Side-chain swaps in a minibinder against D,D-heptose 1,7-bisphosphate phosphatase

The target is D,D-heptose 1,7-bisphosphate phosphatase from Marinobacter.

Target sequence: MLIILDRDGVINEYDGNYICSADEWHPIPGSVEAVARLCNAGHRIAIATNQSGIARSYFSSDDLDAMHDKLEHLVEAQGGCIDFIAYCPHHPDDHCRCRKPLTGLLDQIRQHFHLASLGGAIMVGDSRKDLEAAHTGGCRAILVRTGNGQDTERHLDARPIPGANVTIYDDLSKFTDALLSAGGW

Starting binder sequence: QASNELLNLREEIIFVHEYSERRQEEERERRRRANGGRDDDDDDKRLRRGYREHRRAVFAEVRDMLAEGPISARELLAFLERSHAAFERTLQ

Co-folded model of the target and the binder:
Amino acid sequence: MLIILDRDGVINEYDGNYICSADEWHPIPGSVEAVARLCNAGHRIAIATNQSGIARSYFSSDDLDAMHDKLEHLVEAQGGCIDFIAYCPHHPDDHCRCRKPLTGLLDQIRQHFHLASLGGAIMVGDSRKDLEAAHTGGCRAILVRTGNGQDTERHLDARPIPGANVTIYDDLSKFTDALLSAGGW
Amino acid sequence: QASNELLNLREEIIFVHEYSERRQEEERERRRRANGGRDDDDDDKRLRRGYREHRRAVFAEVRDMLAEGPISARELLAFLERSHAAFERTLQ
Repeated sequence: MLIILDRDGVINEYDGNYICSADEWHPIPGSVEAVARLCNAGHRIAIATNQSGIARSYFSSDDLDAMHDKLEHLVEAQGGCIDFIAYCPHHPDDHCRCRKPLTGLLDQIRQHFHLASLGGAIMVGDSRKDLEAAHTGGCRAILVRTGNGQDTERHLDARPIPGANVTIYDDLSKFTDALLSAGGW
Repeated sequence: QASNELLNLREEIIFVHEYSERRQEEERERRRRANGGRDDDDDDKRLRRGYREHRRAVFAEVRDMLAEGPISARELLAFLERSHAAFERTLQ
């Protein structure tokens, strides 16, 4: 199965401040192991992340590359791997097609895997943008409570996404436990 | 000498990771020596990107090999030696 992960607040710690270097990038406890467990179960892993810090000049594409090298190294040392990383470097005002909640990053991932649709895929995120991108892109939507996820859950109660079914877990590790112990995902 | 022990997917990924990191560090050191013993941050970044992309291709190949049956550490090592040598020729 294809599993698409948001980065900030799902895999790594995120408090709302920009993460501008590999030194500032820190995994959420259990998340790297969860990615490795998903890989070892035969799932394919992609990342879809908004990174407007590039357009804002808070960090360079080389800094982002170093953050992703750190992530991939940690996952590989646990016996997992990440198959593809799609990121949006644009400012919200740039009117690009890739910044979530738009689906351009999901289109890149779909094309990378040579898929006609994402109907069999799962997307895991911590914000409404992630859930809206998943719904529009045809993925099953998972919310985690790490990062912005507690606030996102409260806002969903008040204003649901029409036609979307969202399943909620405390973190990526709990989602992974549920997926790997269930026979019918 | 590489072991004839059969490896599972997790063990193979760790083996590939450790092997590839050693090759990357050897290449970095070779280039540092050719640069008068000085580090070159831009060159190190290019090496990091290149080896990362190569590892992704290697992991895809390893998954394909395992779909056909288990492989030994010796067989994996032989593949990694050929694969990294071919990749490293493209760095020249």

All structures and binding effects here are computed predictions, not measurements.

The first candidate swaps L to F at position 9 and R to K at position 23 in binder helix 1, and A to E at position 60 in helix 2. With these swaps, predicted binding appears enhanced. F9 rests against target C39, which L9 only grazes, and E60 adds a salt bridge to target R44 despite lying near the acidic target D83. Position 23 stays off the interface, while binder I13 gains contact with target E76. No swap can be credited alone, and all three pass into the parent, the best design so far.

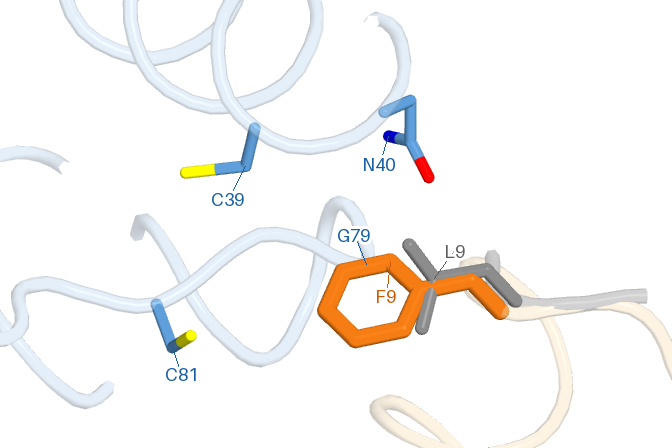
L to F at position 9, with the old side chain gray, the new one orange, and target C39, N40, G79 and C81 blue. In every panel, a dashed line is a polar contact in that particular model; the description keeps to bonds found in a majority of the models.

The next candidate swaps K to R at position 45 and R to P at position 55, both in helix 2. According to the model, the pair likely diminishes binding greatly. In the parent, K45 pairs with target D62 and R55 with target E76; the variant cannot be placed reliably. Arginine preserves the charge at 45, whereas proline removes a charge and tends to break helices, making it the likelier, though unproven, cause.

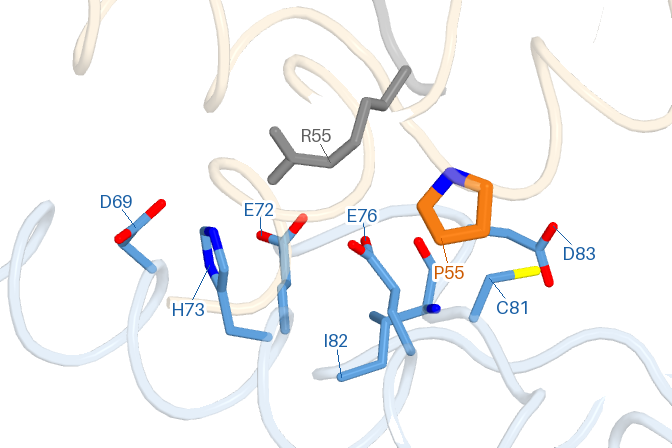
R to P at position 55, overlaid on the parent's pose near target D69, E72 and E76.

Between the parent and a variant with E to V at position 21, the better predicted binder is the variant. Binder E21, in helix 1, lies against target H73 and hydrogen-bonds to it, while valine only brushes it. The lost contact does not explain the gain, though removing a negative charge near an acidic target helix may help. V21 is carried forward.

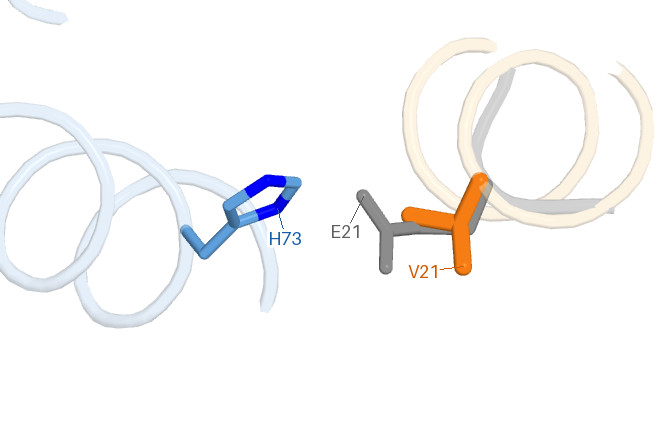
E to V at position 21, beside target H73.

The candidate with G to A at position 50 and L to R at position 66 is a keeper, predicted to bind better. Neither helix 2 position holds a steady target contact before or after. Elsewhere, binder R52 gains contact with target H68, while binder F9 loses its packing against target N40 and binder R49 its salt bridge to target D65. Alanine may steady the helix and arginine may complement the target's negative charge, but their effects are not separated. Both join the parent.

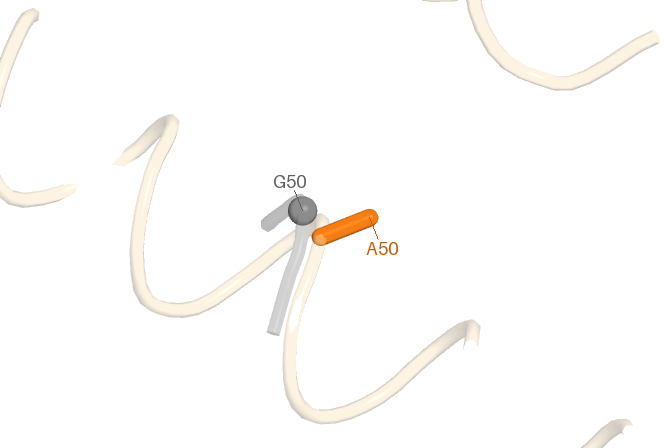
G to A at position 50, with no target residue close enough to show.

If F to R at position 9, R to M at position 10 and R to K at position 52 were adopted, modelled binding would probably be severely compromised. R9 picks up target N40, which M10 gives up while retaining target G79. Binder R52 bridges target D65 and E72 and lies against H68 and D69, but lysine keeps only the E72 bridge. Binder R48 also loses its bonds to target D62 and D65, although binder R49 regains D65. Arginine's broad guanidinium group may serve position 52 better than charge alone, though the other swaps could contribute.

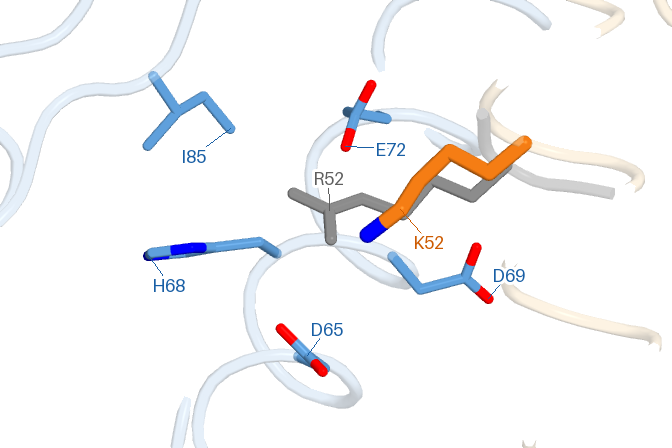
R to K at position 52, among target D65, H68, D69 and E72.

Swapping R to D at position 48, R to W at position 55 and E to R at position 60 is strongly unfavorable for predicted binding. In the parent, R48 hydrogen-bonds to the backbone of target D62, bridges D65 and lies over A66 and D69, while binder R55 bridges target D69 and E76. Neither replacement holds a lasting contact. R60 forfeits the bridge to target R44 and merely skims target H112, and binder I14, K45 and R52 also lose contacts. Each swap removes a charge pairing from helix 2, so all may share in the decline.

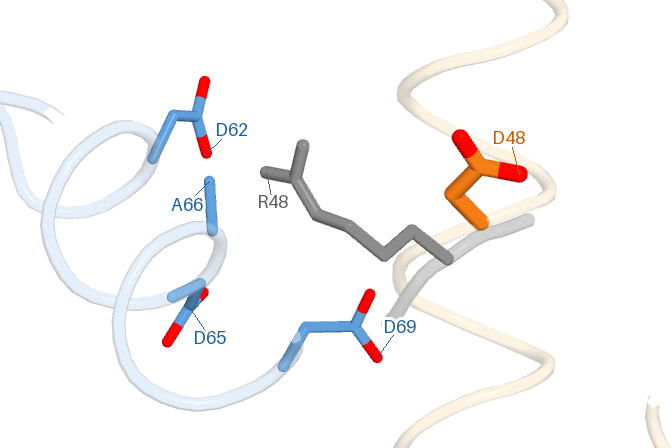
R to D at position 48, facing target D62, D65, A66 and D69.

In the presence of I to T at position 14, computed binding appears sharply diminished. From helix 1, isoleucine sits against target Q78 and G79, where a target helix gives way to a loop. The smaller, more polar threonine makes only glancing contact from target E76 to G79. Binder H17 also loses target A77, and binder R52 loses target H68. Because this swap stands alone, it suggests that nonpolar bulk at position 14 helps seat the binder.

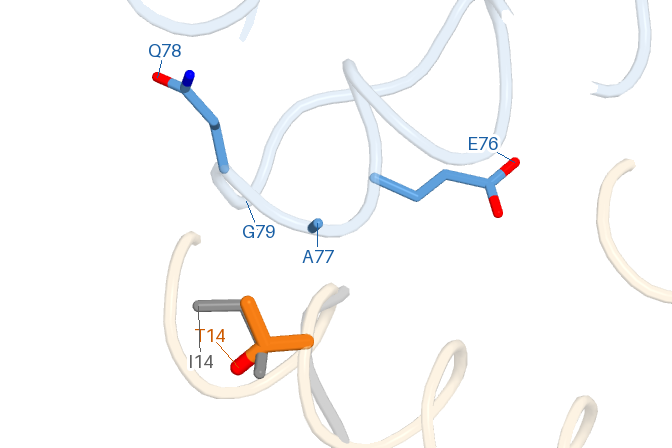
I to T at position 14, near target E76, A77, Q78 and G79.

Another candidate combines R to Q at position 10, R to I at position 48 and R to Y at position 63. The model indicates that these swaps likely weaken binding by a wide margin. In the parent, R10 lies against target N40 and G79, R48 engages the target helix around D65, and R63 bridges target D83 while resting on target R44. The variant's placement is too uncertain to assign contacts, but losing three arginines plausibly costs both packing and charge complementarity.

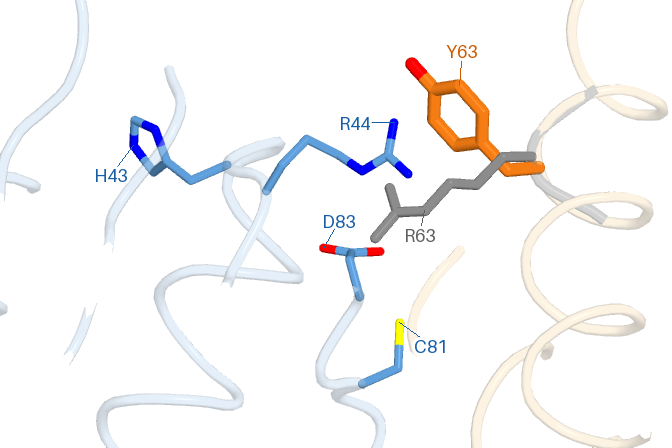
R to Y at position 63, overlaid on the parent's pose near target H43, R44, C81 and D83.

Of the parent and a variant with H to Q at position 17 and R to Y at position 63, the parent is by far the better predicted binder. Binder H17, in helix 1, nestles against target H73, E76 and A77 and hydrogen-bonds to E76. Glutamine can form hydrogen bonds but lacks the flat ring, and tyrosine cannot reproduce the salt bridge to target D83. No dependable binding geometry emerges, and either loss could be responsible.

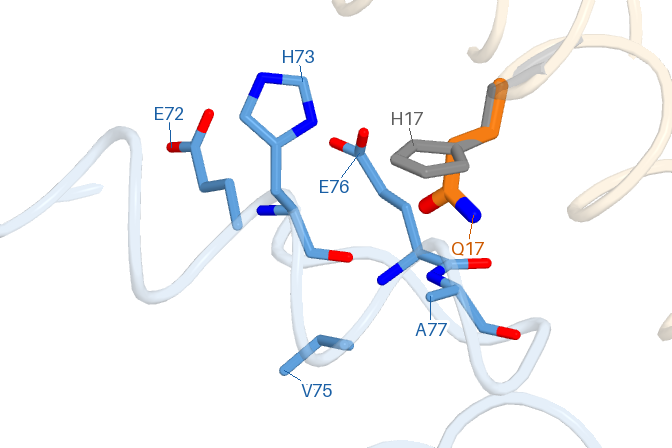
H to Q at position 17, overlaid on the parent's pose beside target H73, E76 and A77.

The candidate with H to R at position 17, R to P at position 52 and R to V at position 56 is dropped, as it is expected to bind far worse. The model finds no trustworthy arrangement for it. The swaps replace the histidine that fits against target E76 and remove both binder arginines that bridge target E72. Proline may also distort helix 2, so several explanations remain open.

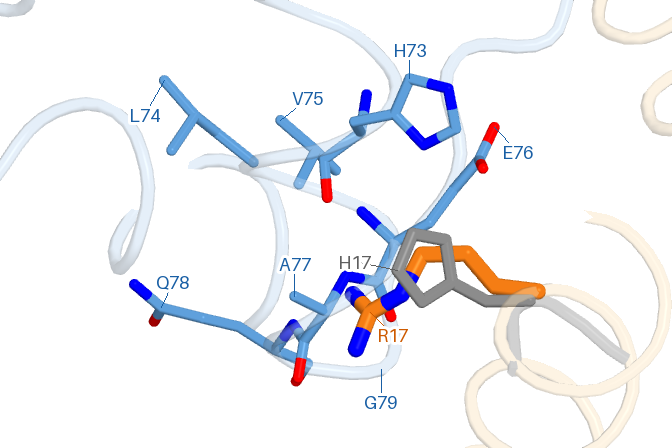
H to R at position 17, overlaid on the parent's pose along target H73 to G79.

If I to V at position 13 and R to E at position 38 were introduced, predicted binding would probably be about the same. Valine retains the contacts that isoleucine makes from helix 1 with target E76, G79 and G80, suggesting that a slightly smaller branched side chain suffices. Position 38 lies in a binder loop and engages the target with neither charge. The parent is retained.

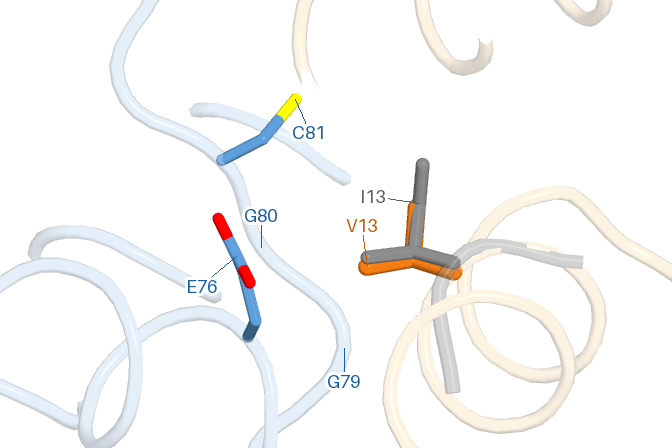
I to V at position 13, against target E76, G79, G80 and C81.

The combination of R to H at position 48, R to T at position 52 and F to K at position 59 is highly unfavorable for modelled binding. The parent's R48 and R52 share target D65, and its F59 supplies an aromatic face against target E76 and C81. The new contacts cannot be read with confidence. Shorter, largely uncharged side chains at 48 and 52 presumably give up the salt bridges, and lysine may substitute poorly for the ring.

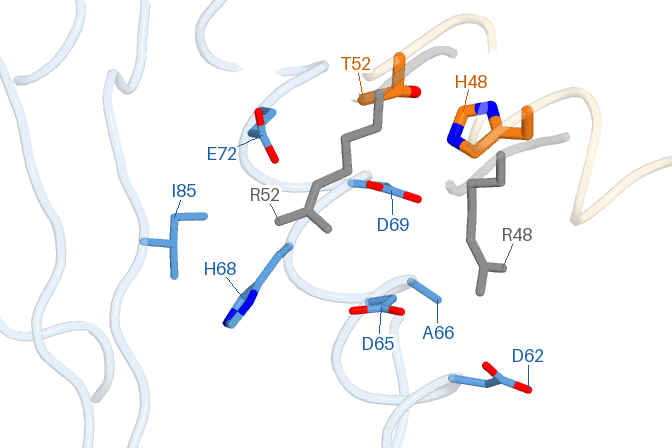
R to H at position 48 and R to T at position 52, near target D62, D65, D69 and E72.

With R to D at position 52, E to D at position 60 and R to K at position 63, predicted binding appears much reduced. The swaps at 60 and 63 keep the charges that pair with target R44 and D83, respectively, but alter reach and shape. The swap at 52 puts an acid where arginine bridges target D65 and E72. Repulsion there is a reasonable inference, although the variant has no well-defined position on the target to support it.

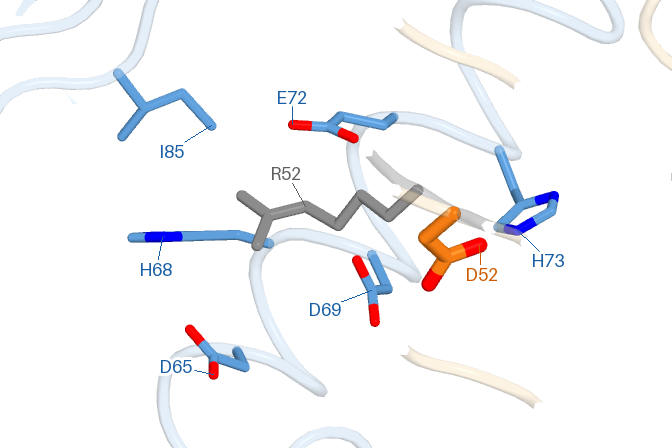
R to D at position 52, among target D65, H68, D69 and E72.

From what the model says, I to L at position 71 likely has no appreciable effect on binding. Neither residue makes a persistent target contact from this binder loop. Binder R49 gains a salt bridge to target D65, and binder R52 trades contact with target H68 for a hydrogen bond to the D65 backbone. These shifts bring no evident advantage, and the parent keeps I71.

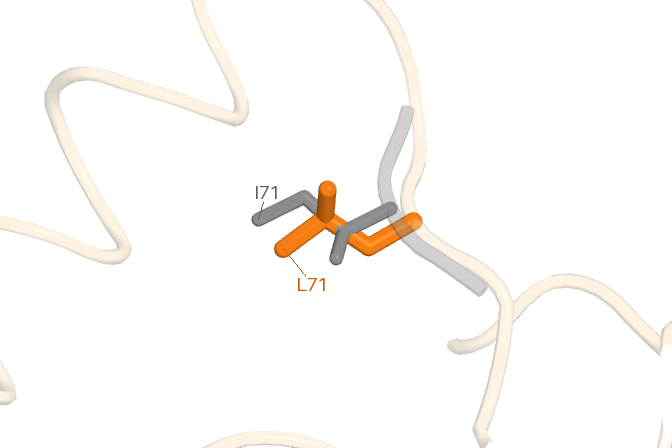
I to L at position 71, with no target residue near enough to draw.

Between the parent and a variant with I to F at position 13, the stronger computed binder is the parent. Phenylalanine keeps target G79 and G80 but exchanges target E76 for C81. Binder F9 gains target N40, while binder R48 loses its hydrogen bond to the target D62 backbone and binder R52 loses target H68. Since valine is tolerated here, the larger ring may be nudging the binder out of its preferred seat.

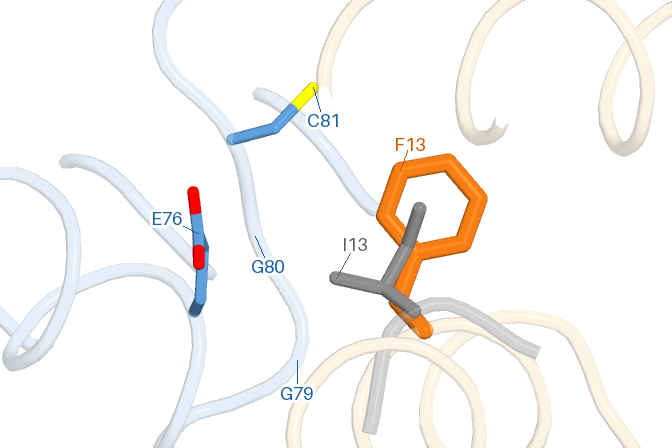
I to F at position 13, beside target E76, G79, G80 and C81.

The best design overall carries L to F at position 9, E to V at 21, R to K at 23, G to A at 50, A to E at 60 and L to R at 66. It is predicted to bind far better than the start, through a confidently modelled interface.

Final binder sequence: QASNELLNFREEIIFVHEYSVRKQEEERERRRRANGGRDDDDDDKRLRRAYREHRRAVFEEVRDMRAEGPISARELLAFLERSHAAFERTLQ

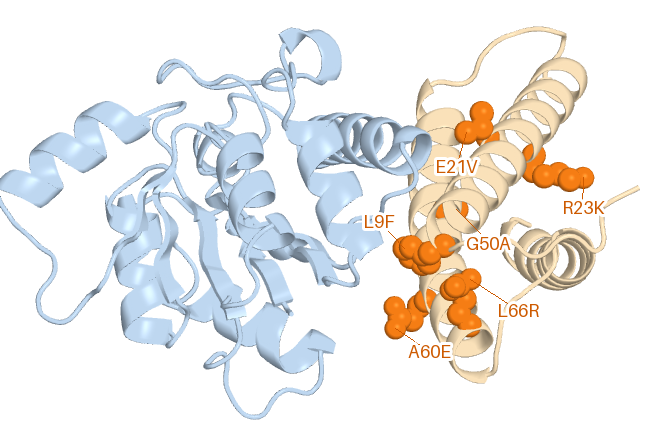
The final complex, with the target pale blue, the binder pale orange and side chains that differ from the start as orange spheres.

The predictions favor a binder that meets the target's acidic helix, from D62 to E76, with arginines at positions 48, 49, 52, 55 and 56. Further along helix 2, binder F59 covers target E76 and C81, while binder E60 and R63 pair with target R44 and D83. Support for these residues comes from modelled contacts and combined swaps, so their individual weights are uncertain. On helix 1, the target surface around G79 favors isoleucine over threonine at 14 and isoleucine or valine over phenylalanine at 13, flanked by binder R10 at target N40 and binder H17 at target E76. Valine is preferred to glutamate at 21. The predictions argue against prolines in helix 2, acids or shorter side chains in place of its interface arginines, a small polar residue at 14 and aromatic bulk at 13.